# Fitting a helical minibinder to a DUF1330 protein

This site on a DUF1330 domain-containing protein from Alphaproteobacteria poses a mixed chemical problem. Nonpolar side chains from its helices and strands lie alongside glutamines, a threonine and an arginine, so a binder must cover greasy surface while accommodating polar groups. Our 63-residue minibinder approaches it with its first helix. All structures and outcomes here are computed, and none has been checked by experiment.

Target sequence: MAAYVIVDSHIKNLEGMQEYIDKVGATLQPHGGQPIIAGTNIEIVEGDWNPNRVVVVQFPSMDAAKAWYNSPAYQEILPIRTANTDDKVILVEGL

Starting binder: SSSEESSEEKEEKLWRLFFAYMFFKEYYERMKKEGGENGEELKEAEKLYKKLKKMLKEFLQNQ

The two are predicted to dock like this:
């Protein structure tokens, strides 16, 4: 069963994100990450919520998604994202 | 042929284009919203994110 990392991205300091942006793709590749959604054009249809930029990455399994998140390579750059954003991140298992 | 990029190399390029496009589009939009004295920098930022978008679209079409 595929799994998905879903991010509602709220970047506070864009320049601070440069190193993260340069490195994050390489952390995803060994775990089978596949870009699905860039989230650059969002329409709010209903509900009182305020997504800013939605990013979706697909993994071959929930185990693969968790292995990526907990990998040394990703963990090394994760503090860059948490320091420079108010991102909301979830992992969701598909059917 | 033996000169073609590997699947791994193509995937790496996709990820770099994906995140670069998102980064520079965000950069452009923030600069545009703030306005001010950076008119030349704004034009350069616009050219860059649009070029990245085009490269990403072409990459996806050639998959």
């Amino acid at each position: 069963m595929a799994a998905y990392v879903i991010v509602d991205s709220h970047i506070k300091n864009l320049e601070g994100m440069q190193e993260y942006i340069d490195k994050v793709g390489a952390t995803l590749q060994p775990h089978g990450g596949q870009p699905i959604i860039a989230g650059t054009n969002i329409e709010i249809v209903e509900g009182d919520w305020n997504p800013n930029r939605v990013v979706v990455v697909q993994f071959p399994s929930m185990d693969a998604a968790k292995a990526w998140y907990n990998s040394p390579a990703y963990q090394e750059i994760l503090p860059i994202r948490t320091a420079n954003t108010d991102d909301k991140v979830i992992l969701v298992e598909g059917l | 042929s033996s000169s073609e990029e590997s699947s791994e190399e193509k995937e790496e390029k996709l990820w770099r284009l994906f995140f670069a496009y998102m980064f520079f589009k965000e950069y452009y939009e923030r600069m545009k919203k703030e306005g001010g004295e950076n008119g030349e920098e704004l034009k350069e930022a616009e050219k860059l994110y649009k070029k990245l978008k085009k490269m990403l679209k072409e990459f996806l079409q050639n998959q």

Changes are always to the binder, and each variant is compared with the baseline, the best design so far.

## 1. W15F/R30F

Binder W15 spreads across target G25, L28, G33, Q34, P35 and V57, while R30 touches target L14 and hydrogen-bonds to the I11 backbone. The variant underperforms in silico and has no reliable docked structure. Phenylalanine is smaller than tryptophan and lacks arginine's hydrogen-bond donors, so either change could be responsible.

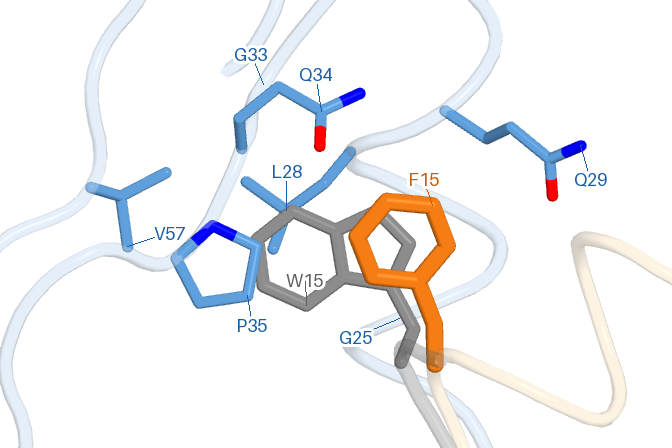
W15F near target L28, Q34, P35 and V57, with the old side chain gray, the new one orange and target residues blue. Throughout, dashed lines are the polar contacts of just the one model drawn; some don't hold up in repeat predictions, and the text doesn't count them.

## 2. E26Q/Y27K

Binder E26 packs against target L14 and R53, forming a salt bridge with the arginine, and Y27 also rests on that leucine. This pair comes out behind in the prediction, with its placement uncertain. Removing an acid and adding a base may both be unwelcome near R53.

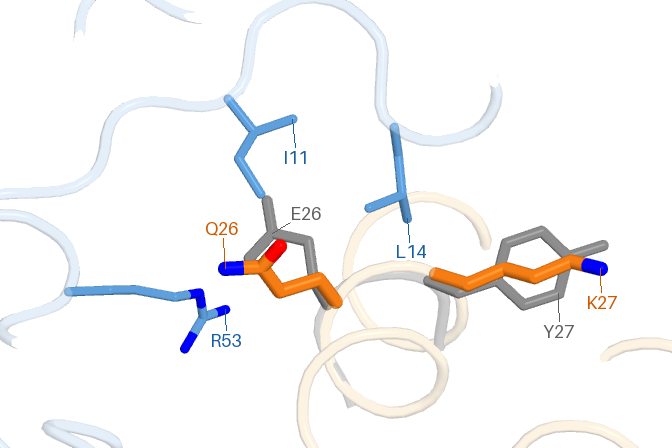
E26Q/Y27K overlaid on the earlier pose, with target I11, L14 and R53.

## 3. E8F/F19Y

Binder E8 makes a backbone hydrogen bond with target Q29, and F19 lies against target V24, G25 and L28. In silico the variant underperforms, and no binding mode is well defined. A hydroxyl may sit poorly on that nonpolar patch, though E8F could also contribute.

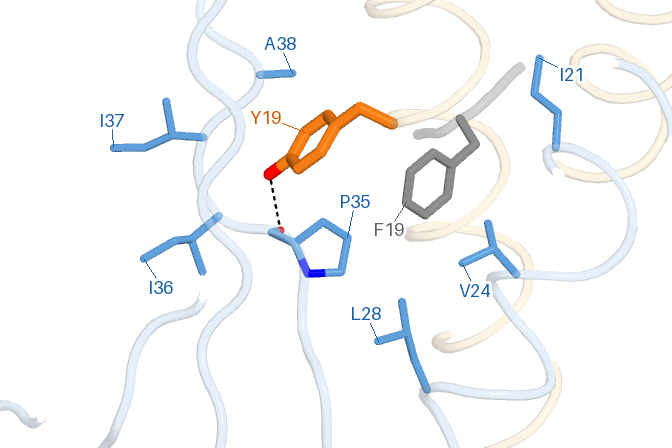
F19Y near target I21, V24, L28 and P35.

## 4. F18M/F23M

Binder F18 covers target P35, I37, A38 and V55, while F23 meets target L14, Q18 and I21. The double methionine comes out behind in the prediction and cannot be placed with confidence. Flexible chains may be poor substitutes for flat, rigid rings at one or both positions.

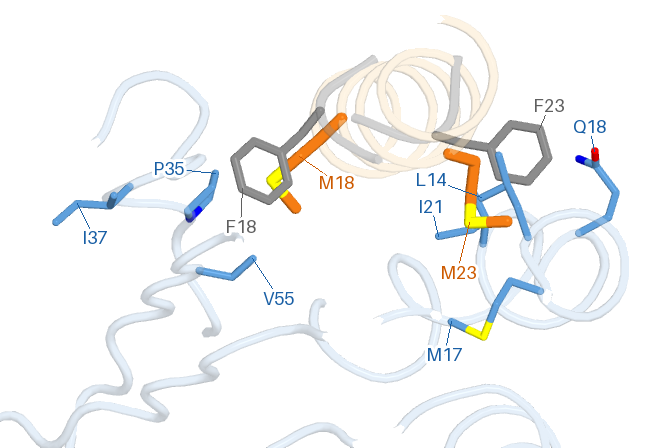
F18M/F23M overlaid on the earlier pose, with target L14, Q18, I21, P35, I37 and V55.

## 5. W15S/E26D

These changes shrink the binder's tryptophan on target L28 and P35 and shorten its acid paired with target R53. The result underperforms in silico, again without a dependable pose. Serine gives up the ring's broad surface, and aspartate may not reach the arginine.

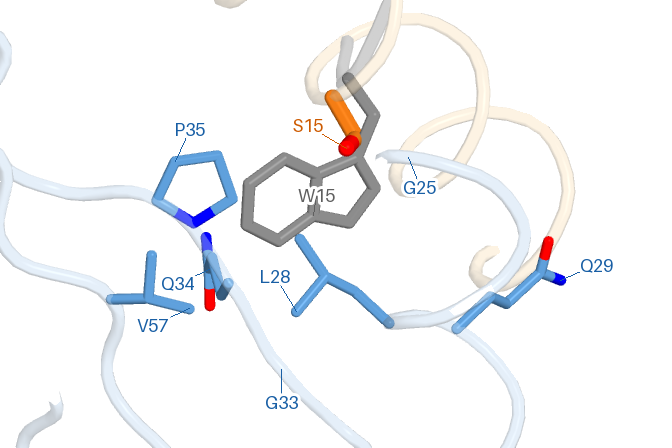
W15S near target G25, L28, Q34, P35 and V57.

## 6. K25E

Binder K25 packs against target T40. Reversing its charge puts the variant far ahead in the prediction, and it becomes the baseline. E25 hydrogen-bonds to T40 and forms a salt bridge with target R53, although binder E26 no longer packs against that arginine. The likely gain comes from replacing repulsion between positive charges with attraction.

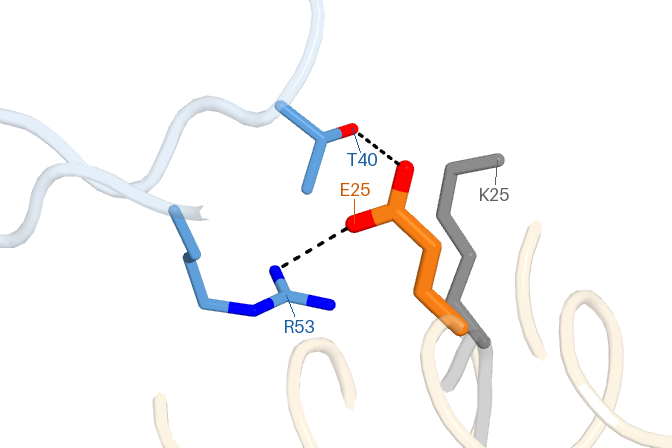
K25E with target T40 and R53.

## 7. M22I/F23Y

Binder M22 touches target A38 and V55, and F23 sits on target L14, Q18 and I21. Together the changes outperform the baseline in silico, and both are kept. I22 adds packing on target R53, while Y23 retains the ring's contacts and hydrogen-bonds to Q18. Binder Y21 also gains target A38, and E26 gains target I11. Closer packing and the new bond could each help.

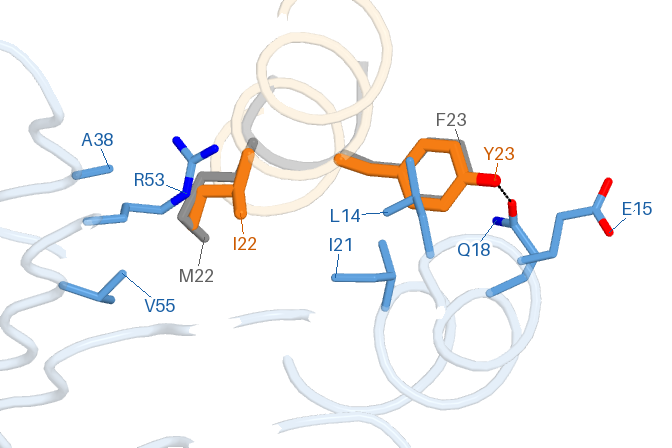
M22I/F23Y with target L14, Q18, I21, A38, R53 and V55.

## 8. F18L/L60F

Binder F18 spans target P35, I37, A38 and V55, whereas L60, on the second helix, only grazes P35. This variant comes out far behind in the prediction. F60 now packs on the proline, but L18 holds only P35, and binder Y21 and I22 lose target A38 and V55, respectively. Thinner coverage of the strands probably outweighs the added contact.

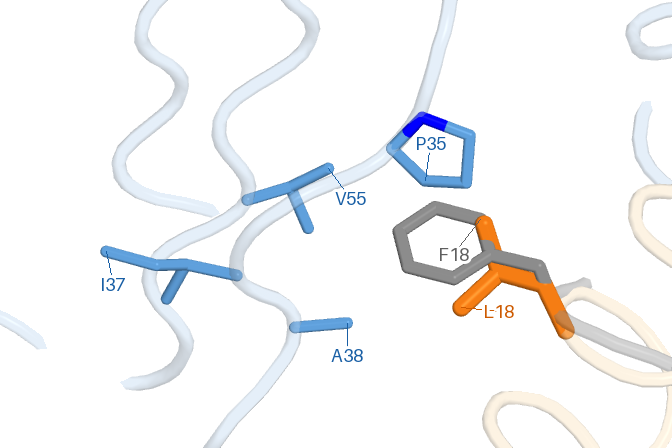
F18L with target P35, I37, A38 and V55.

## 9. E12D/Y27I

Binder E12 brushes target Q29, and Y27 packs on target L14. The prediction is essentially level with the baseline, which stays. D12 remains peripheral and I27 only skims the leucine, while binder F19 loses target I21 and I22 loses target V55. The contacts do not explain why these losses cost so little.

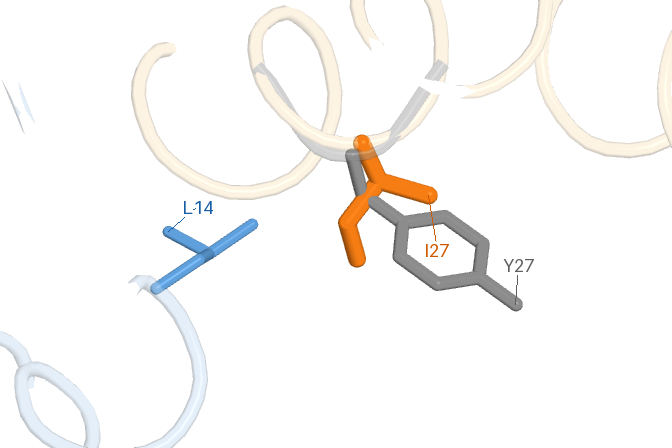
Y27I with target L14.

## 10. W15I/Y23L

Binder W15 bridges the target's helix at L28 and its strands at P35 and V57; Y23 packs on target L14, Q18 and I21 and hydrogen-bonds to Q18. Replacing both rings underperforms by a wide margin in silico. I15 reaches only target G25 and P35, and L23 keeps the packing without the bond. Binder F19 picks up P35, but binder E11, L14 and Y21 lose contacts. The smaller footprint at 15 is a plausible cause, though it is not isolated.

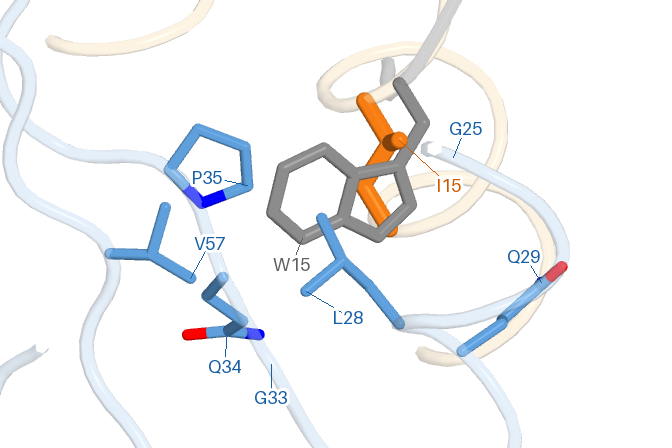
W15I with target G25, L28, Q34, P35 and V57.

## 11. I22V

Binder I22 packs on target A38, R53 and V55. Trimming it by a methylene leaves the variant behind in the prediction. V22 makes only glancing contact with A38 and R53, although binder E25 gains packing on target T40. Valine appears too short to fill this space.

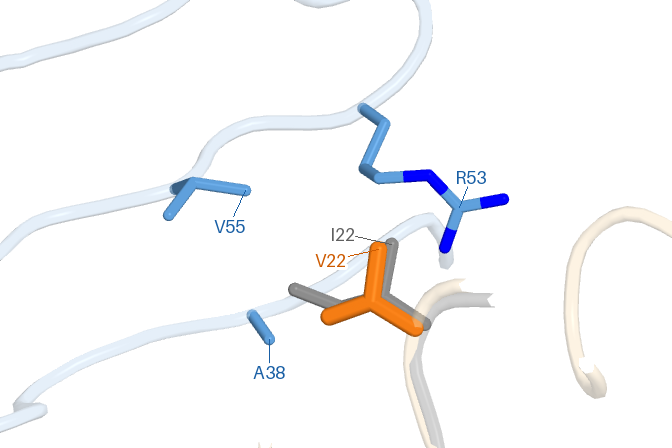
I22V with target A38, R53 and V55.

## 12. F18N/R30H

Binder F18 covers the nonpolar strand surface around target I37 and V55. R30 touches target L14 and by now hydrogen-bonds to the backbone of both I11 and K12. The variant underperforms badly in silico, and its docking is uncertain. Asparagine puts a polar amide on a greasy patch, and histidine may fall short of the loop.

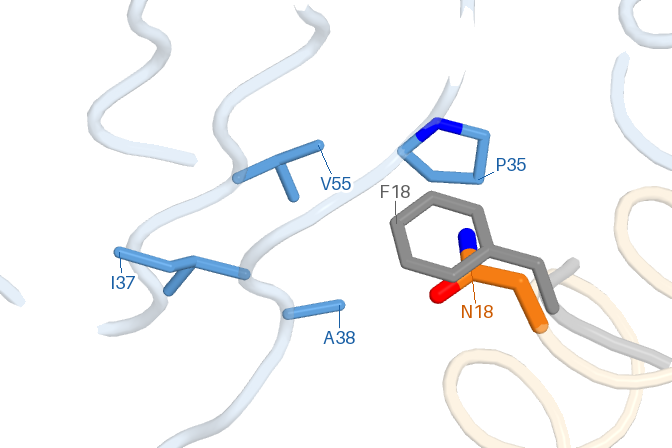
F18N near target P35, I37, A38 and V55.

## 13. E12A/E29L

Binder E12 lies at the fringe by target Q29. Binder E29, initially paired with target R53, has no consistent partner in the baseline. Removing both acids comes out ahead in the prediction, and both changes carry forward. A12 stays marginal, while L29 packs on target T40. Binder R30 gains packing on target I11, and I22 loses target V55. The leucine's new contact is a plausible benefit, but alanine's preference for helices could also matter.

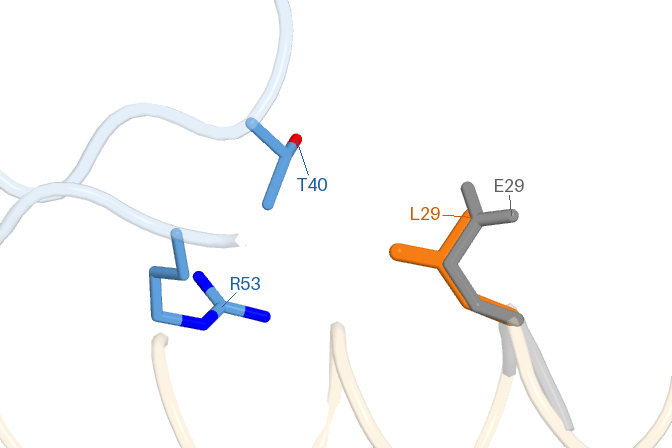
E29L with target T40 and R53.

## 14. E25M

Binder E25 hydrogen-bonds to target T40 and pairs with target R53. With methionine here, the design underperforms in silico. M25 only brushes target A38, T40 and R53, suggesting that loose nonpolar contact cannot replace the polar interactions.

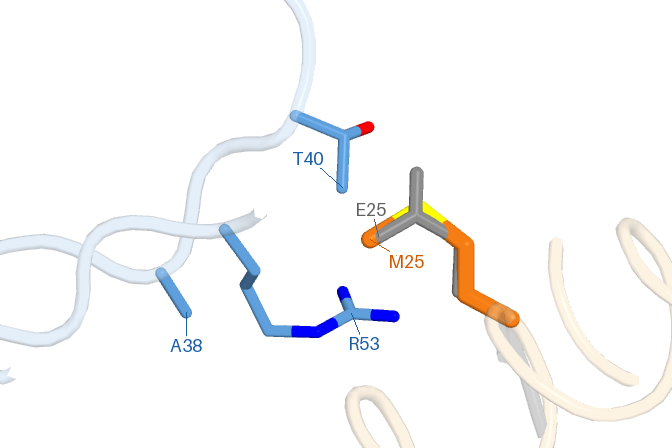
E25M with target A38, T40 and R53.

## 15. E25R

The same binder glutamate, bonded to target T40 and R53, now becomes arginine. The prediction puts this variant far behind. R25 packs on and hydrogen-bonds to T40, and binder E26 regains packing on R53, but the salt bridge from position 25 is gone. Taken with lysine and methionine, this points to charge as the deciding property.

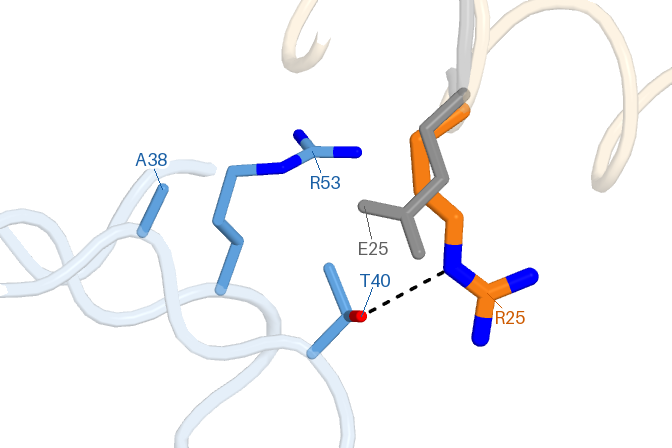
E25R with target A38, T40 and R53.

## 16. F18A/I22W

Binder F18 rests on target P35, I37, A38 and V55, and I22 on target A38 and R53. Shifting bulk from 18 to 22 underperforms sharply in silico and yields no trustworthy pose. Alanine probably leaves the strands uncovered, while tryptophan may crowd its neighbors.

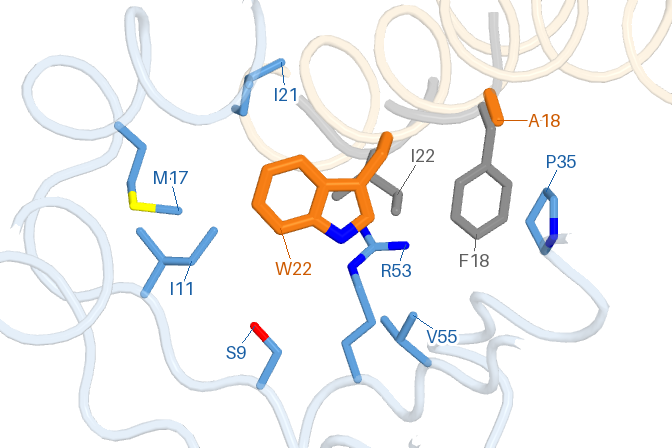
F18A/I22W near target I11, I21, P35, R53 and V55.

## What this target wants

The best design is variant 13, carrying E12A/M22I/F23Y/K25E/E29L. It comes out far ahead of the start in the prediction, with a confidently modelled interface.

Final binder: SSSEESSEEKEAKLWRLFFAYIYFEEYYLRMKKEGGENGEELKEAEKLYKKLKKMLKEFLQNQ

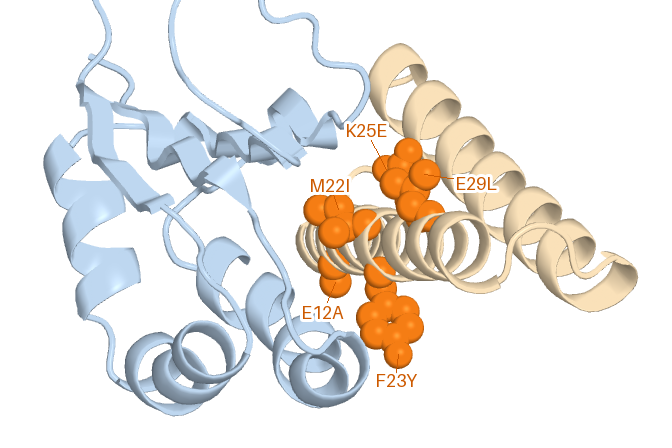
The final complex, with the target pale blue, the binder pale orange and changed side chains as orange spheres.

The predictions favor an aromatic core: binder W15 across target L28, P35 and V57, F18 on the strands around I37 and V55, and F19 against the helix at V24 and L28. Every variant altering these positions falls behind, although each also carries another change. Binder position 23 suits a ring against target L14, Q18 and I21, but the tyrosine's hydrogen bond is absent from the final model.

The clearest preference is for glutamate at binder position 25, beside target T40 and R53. Isoleucine suits position 22 better than valine does. Less directly, the predictions support keeping binder E26 paired with target R53, L29 on target T40, and R30 reaching the backbone of target I11 and K12. Binder positions 12 and 27 appear more tolerant.

What the predictions disfavor is shrinking the aromatic core, shortening the side chain at binder position 22, or putting a neutral methionine or, worse, a positive charge at 25.